# A minibinder against a DUF3168 domain-containing protein

The starting design was a helical minibinder of 90 residues, lying across the strands and loops of its target, a DUF3168 domain-containing protein.

Target sequence: MEIINIKQLVADILSKQTDLNYCGTSYPDELTKFPAAIYHTAHKPHFIDSDKQELETDWTVSIDLFNDHGSLTELSNKLVNELVKLGFSYTSGDQNLAGVKRTALVFNAMVDNQRRMVFQN

Starting binder: GIKLSKEEQEEISKRKDLQEYLKNEEYIEENRGEVMEKFLKGDEEAKEELKKMKKLRDEFYDFLDNNPEVEEYYFYVLRGKIDKKEALNQ

Backbone model:
């Protein structure tokens, strides 16, 4: 059984954010377009059956948002709303890095691949 | 969202059949990691334990399918699901 592709789902959510001028899964040599999102995902089996089918998967989604001259609040709230609506829990942290504002979002969930549902861990 | 009244939720939470299924779910959650690890290393006793866990899981899902109010309570109240349709069927 194929696991649900949360990485693609996150990519689709981010691609719809017209506020973003850069979005990627790796940092460029120099970040020059703002607002920007850098994201990555990780997953591991939560439950497998005796046929090695991954029935449940633990997912972590990490999104770093950057802006040089403006607020990240509206963008952050939109992304939180999209992923919490799916069933993810999250934490958020803000930093100012030499005049560049950063908001770090970390989302977690267990995904049931058989029933196609997302649950908070 | 959830369609059950708070009174209905309280009545469902007291159901002994649900409480027994939830004990099975707790057993699975507490043991699955170790059993899965042993199974992946070739342990035949762990393989049989996964079959038992899968059977308990399947029986619980069958119970939920046959008891829609309990299913709604389990997913939306106990597991924190906001909207089943929106989660993965967008």

Binder helices 2 and 3 enclosed the target segment from P45 to K52, with the binder's M36 at the center. Further along helix 3, R57, Y61 and D65 faced a charged target patch that included E56, D112 and R115. Helices 4 and 5 lay against the target strand from R116 to F119.

All structures and outcomes here were computed, and remain plausible predictions untested by experiment. Each variant was compared with its parent, the best design so far, and edits were carried forward only where stated.

## M36V

M36V sharply reduced predicted binding. The parent's methionine had stretched across target P45, H46, F47 and I48, whereas the variant could not be placed reliably on the target. Valine is shorter and branches near the backbone, so it probably could not cover this stretch of strand.

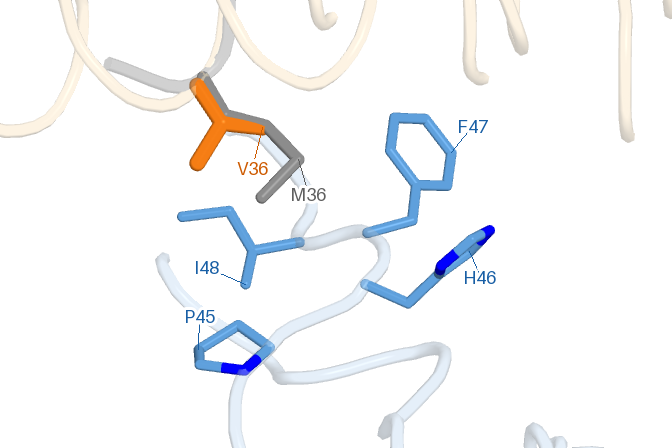
M36V beside target P45, H46, F47 and I48, with the old side chain gray, the new one orange and target residues blue. Dashes in these pictures mark polar contacts in a single prediction; the description keeps to bonds found in a majority of the models.

## Q19I + R32Y

With Q19I + R32Y, predicted binding was greatly reduced, and no dependable binding arrangement emerged. Binder Q19 had made no steady contact, but R32 had hydrogen-bonded to the backbone and side chain of target H46 and rested against F47. Losing that arginine is the likelier cause, although the edits were not separated.

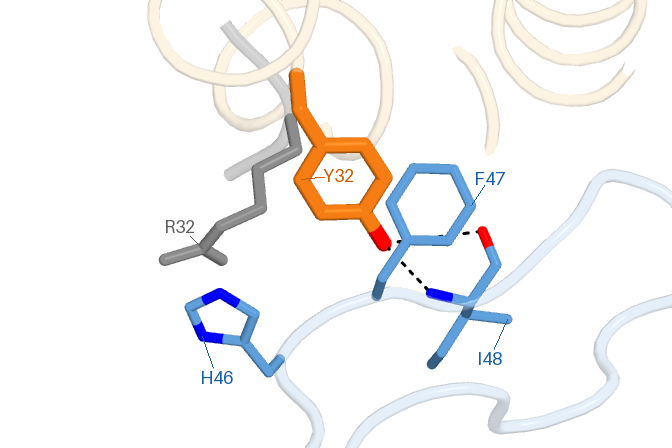
R32Y with target H46, F47 and I48.

## E71K + R79E

E71K + R79E left predicted binding essentially unchanged. Binder position 71 stayed out of contact, and position 79 let go of target F119. Binder R57 also lost its bonds to target D112 and Q114, while binder D58 gained a salt bridge to target R115, which may have offset the losses.

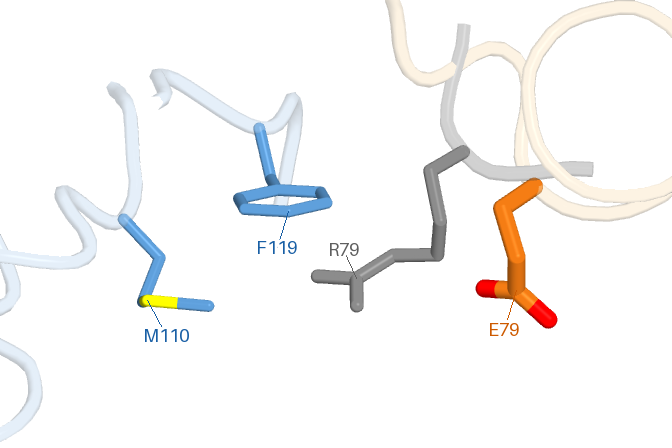
R79E near target M110 and F119.

## M36I + R57N + Y61N

Predicted binding was severely reduced by M36I + R57N + Y61N, and the binder's placement became uncertain. Besides the central methionine, the variant gave up R57, which had formed salt bridges with target E56 and D112, and Y61, which had leaned on target R115. Short, neutral asparagines seem poorly suited to either role, but any of the edits could have been responsible.

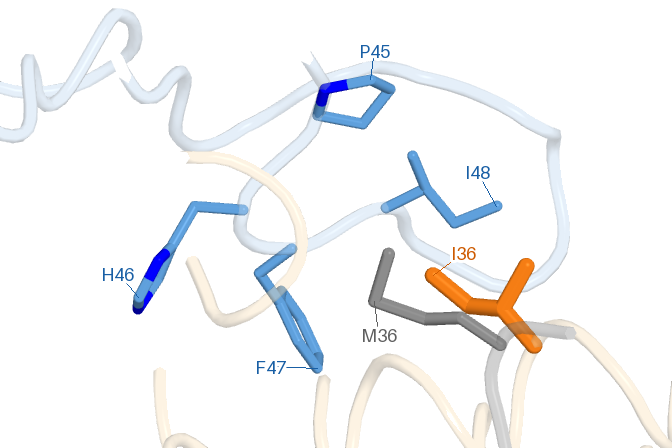
M36I with target P45 to I48, the variant laid onto the parent's pose.

## K47F + R57W

K47F + R57W brought a large reduction in predicted binding, with no convincing complex. Binder K47 had touched only target S50, whereas R57 had engaged target L55, E56, D112 and Q114. Tryptophan offers bulk but no positive charge to this acidic site, a plausible mismatch, though K47F may have contributed.

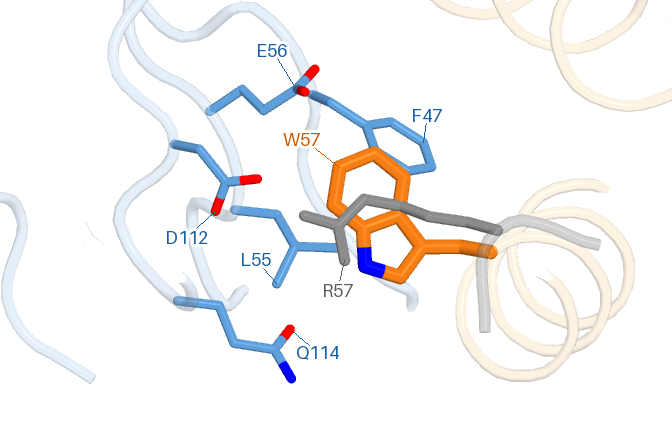
R57W among target F47, L55, E56, D112 and Q114.

## F39H + R79V

For F39H + R79V, predicted binding was heavily reduced. Binder F39 had covered target I48, S50 and K52, and binder R79 had met target F119. A smaller, more polar ring and a short valine may have weakened both ends of the interface, but the variant's position was too uncertain to show this.

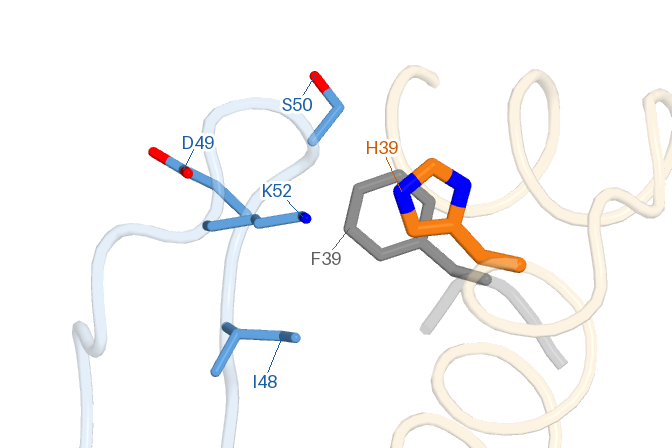
F39H with target I48, D49, S50 and K52, the variant laid onto the parent's pose.

## A87R

A87R improved predicted binding. Alanine in helix 5 had only grazed target L86, whereas arginine hydrogen-bonded to the backbone of target R115 and lay against M117. Its length probably let it reach a strand that alanine could not. The neighboring binder residues E86 and L88 also gained contact with target L86. This variant became the parent.

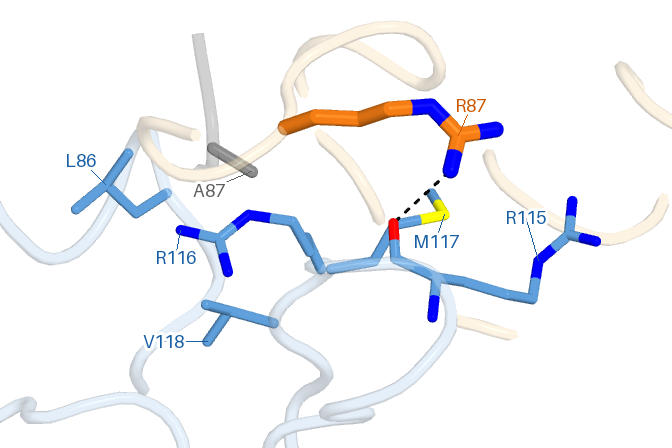
A87R with target L86 and R115 to V118.

## K84L

On the new parent, K84L reduced predicted binding. Lysine had merely brushed target M117, while leucine nestled against target I4 and V118 and made a backbone hydrogen bond with R116. However, binder R87 lost its bond to target R115, and binder L50 and E86 lost target F47 and L86, respectively. The leucine apparently suited its nonpolar surroundings, but at a cost elsewhere.

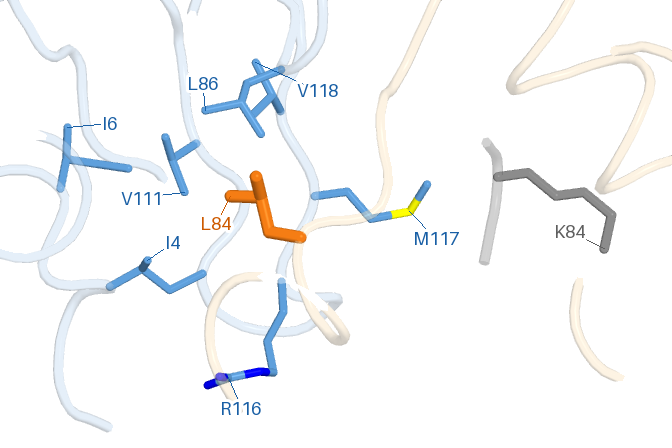
K84L near target I4, R116, M117 and V118, the parent laid onto the new pose.

## Y76K

Predicted binding was reduced with Y76K, although neither side chain held steady contact with the target. Nearby, binder K81 lost a hydrogen bond to the backbone of target L86 and its contact with F119, and binder E86 also left target L86. The effect was presumably indirect, and the contacts do not reveal how it arose.

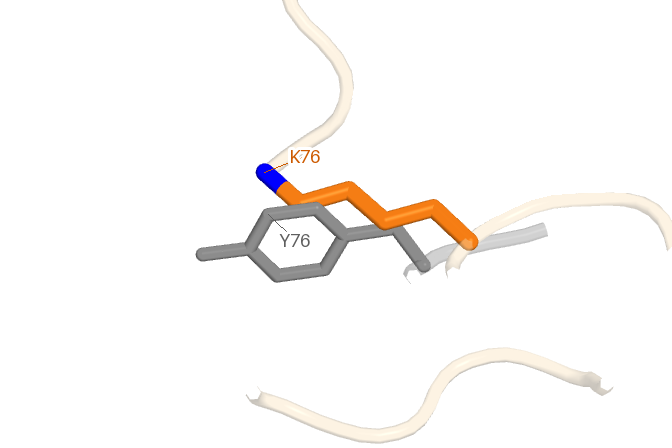
Y76K, with no target residue close enough to be drawn.

## R32W

R32W reduced predicted binding by a wide margin and left no trustworthy placement. This single edit isolated the arginine that had bonded to target H46 and lain against F47. As with the earlier tyrosine, an aromatic ring probably could not replace a flexible chain tipped with hydrogen-bond donors.

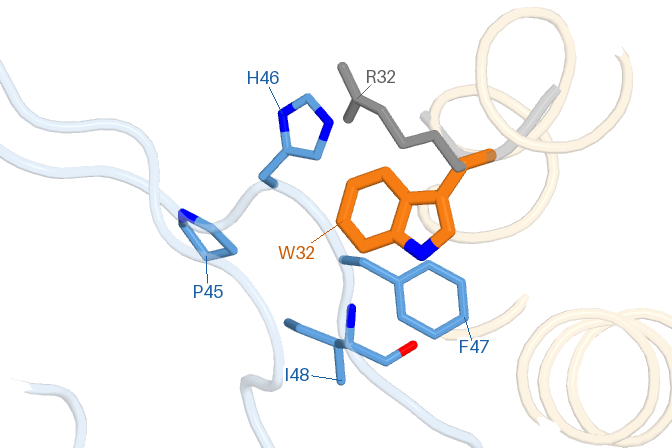
R32W with target P45 to I48, the variant laid onto the parent's pose.

## L50F + F75I

A steep reduction in predicted binding followed L50F + F75I, and the complex was poorly defined. Binder L50 had sat against target F47 and S50, and binder F75 against target M117 and F119. Phenylalanine may have crowded the first site, or isoleucine may have fitted the second poorly.

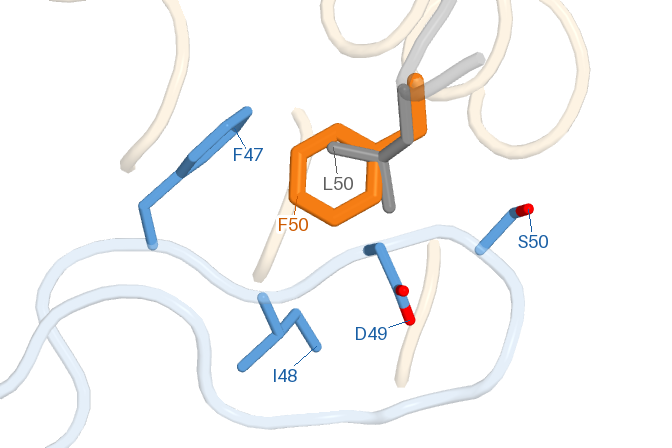
L50F beside target F47, I48, D49 and S50.

## F75E + K81G + K84L

Together, F75E + K81G + K84L improved predicted binding. Binder E75 kept the phenylalanine's contacts with target M117 and F119 and added a salt bridge to R115. Binder G81 gave up the lysine's hydrogen bonds to the backbones of target L86 and V118, and only skimmed the surface. Binder L84 lay along target R116 to V118, with a backbone hydrogen bond to R116.

K84L alone had been unfavorable, so its companions made the difference. Perhaps glycine loosened the loop enough to accommodate the leucine, or the new charge pair outweighed its cost. All three edits joined A87R in the parent.

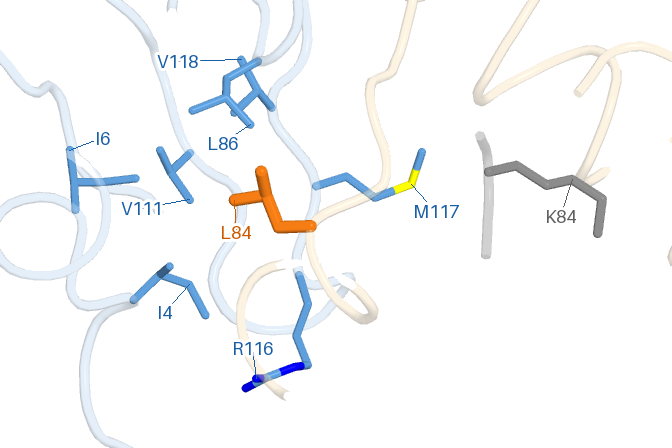
K84L near target I4, R116, M117 and V118, the preceding parent laid onto the new pose.

## L50E + Y61M + L88M

L50E + Y61M + L88M drastically reduced predicted binding, and no reliable arrangement was found. Binder L50 had touched target S50, and binder L88 target I4 and L9. The binder's Y61 had hydrogen-bonded to target D112, a role methionine cannot fill. That loss, or a new negative charge near target D49, could explain the result.

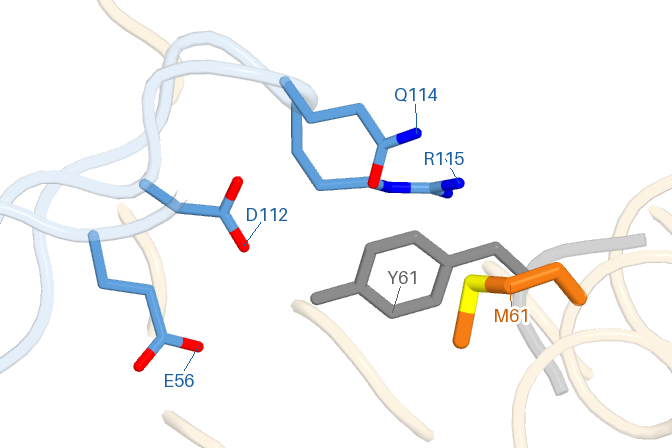
Y61M with target E56, D112, Q114 and R115.

## E75Y + L84M

The pair E75Y + L84M reduced predicted binding. Methionine preserved the leucine's contacts and added target I4. Tyrosine stayed against target M117 and F119 but replaced the salt bridge to R115 with a hydrogen bond. The missing charge pair is a reasonable suspect, though binder R79 also lost a backbone hydrogen bond to target Q120.

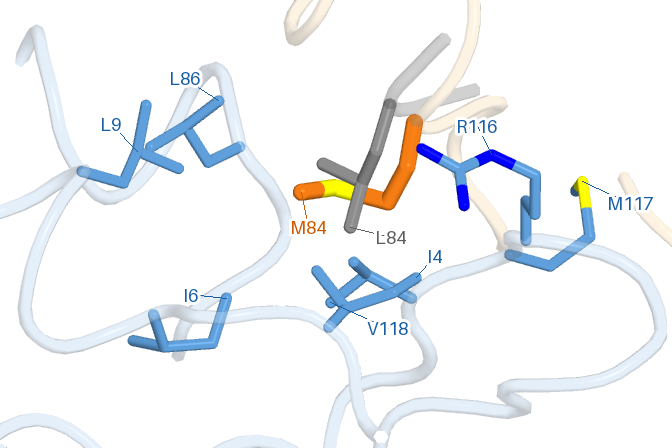
L84M among target I4, L86, R116, M117 and V118.

## E29A + R87Y

Predicted binding was about the same after E29A + R87Y. Alanine removed a hydrogen bond to target H46, but also a likely repulsion from target E56. In this parent, binder R87 had shifted to form a salt bridge with target E82; tyrosine lost it while staying against target L86. These effects may have been small or may have cancelled.

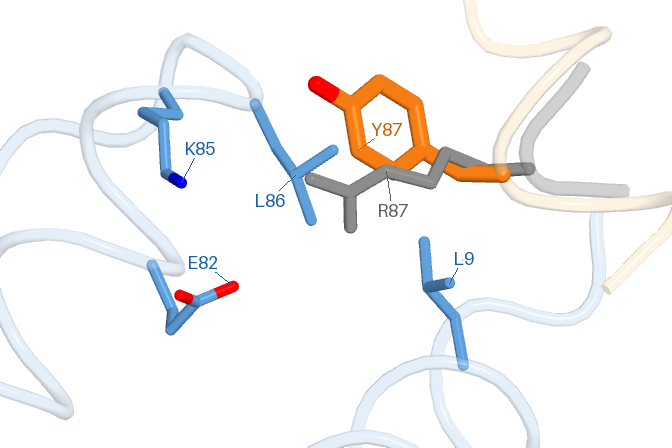
R87Y with target L9, E82, K85 and L86.

## R79D + R87Q

R79D + R87Q strongly reduced predicted binding. Aspartate retained target F119 but lost N121 and the backbone bond to Q120, while glutamine retained target L86 but lost E82. Further away, binder R57 lost its salt bridge to target D112 and its packing against L55 and E56. Suspicion falls on R79D, since R87 had just been replaced with little effect. Yet an earlier parent had tolerated a variant with glutamate at 79, so charge alone is an incomplete explanation.

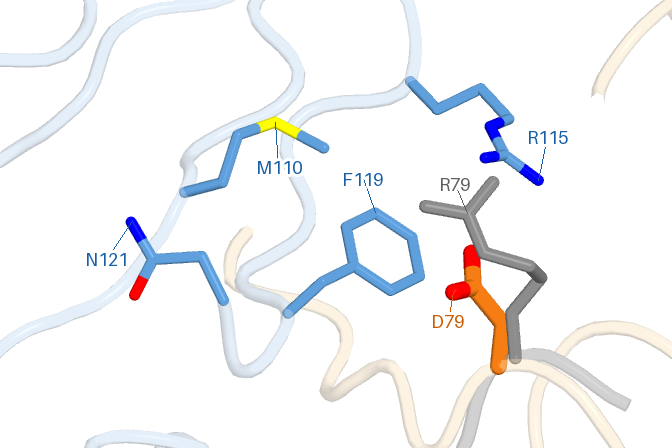
R79D with target M110, R115, F119 and N121.

## Y76K + R87A

With Y76K + R87A, predicted binding improved, and both edits were kept. Lysine lost the contact that Y76 had by then made with target M117, and alanine gave up the salt bridge to target E82, only brushing K85 and L86. Elsewhere, binder K47, I82 and D83 gained contacts with target S50, G87 and M117, respectively. Both edits ran against earlier single-edit results, which suggests that the changes at 75, 81 and 84 had altered what this region preferred. The contacts do not fully explain the gain.

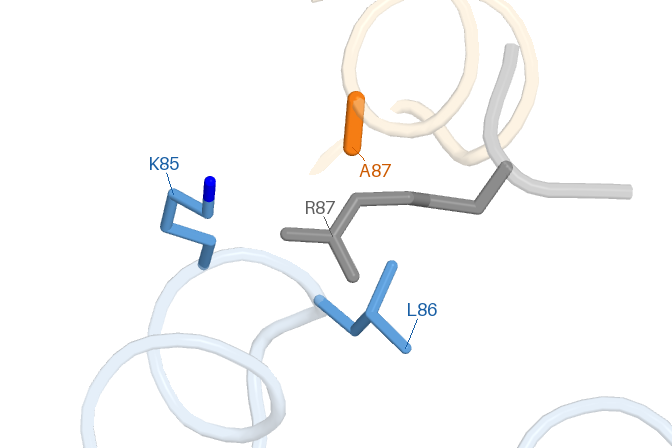
R87A beside target K85 and L86, the parent laid onto the new pose.

## The final design and what the target wants

This last variant was the best overall, with predicted binding greatly improved over the start. Its net edits were F75E + Y76K + K81G + K84L, position 87 having returned to alanine.

Final binder: GIKLSKEEQEEISKRKDLQEYLKNEEYIEENRGEVMEKFLKGDEEAKEELKKMKKLRDEFYDFLDNNPEVEEYYEKVLRGGIDLKEALNQ

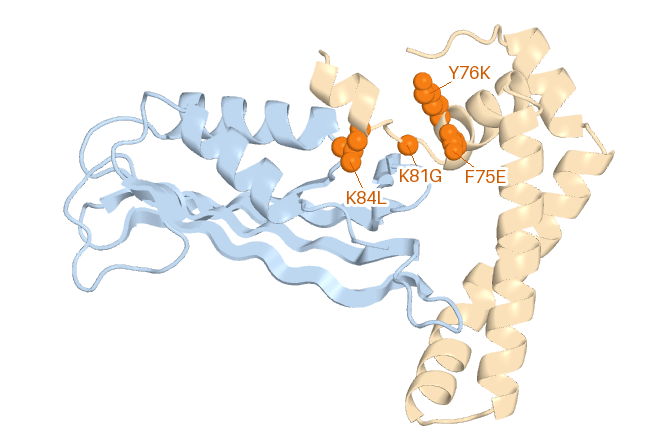
The final complex, with the target pale blue, the binder pale orange and side chains that differ from the start as orange spheres.

Along target P45 to K52, the predictions favor a binder with arginine at 32 to bond with target H46, and a long, unbranched nonpolar side chain at 36. Single edits support both choices. Combined edits also suggest keeping phenylalanine at 39 and leucine at 50.

At the charged patch, they favor complementary partners: binder R57 for target E56 and D112, binder Y61 as a hydrogen-bond donor to target D112, and acids at binder positions 65, 71 and 75 around target R115. Against target I4, L86 and V118, leucine at binder position 84 was favored only alongside E75 and G81, and the preferences at 76 and 87 likewise depended on context.

The changes to avoid in the binder, on these predictions, are aromatic rings at 32 or 57, β-branched residues at 36, loss of the positive charge at 57, and probably aspartate at 79.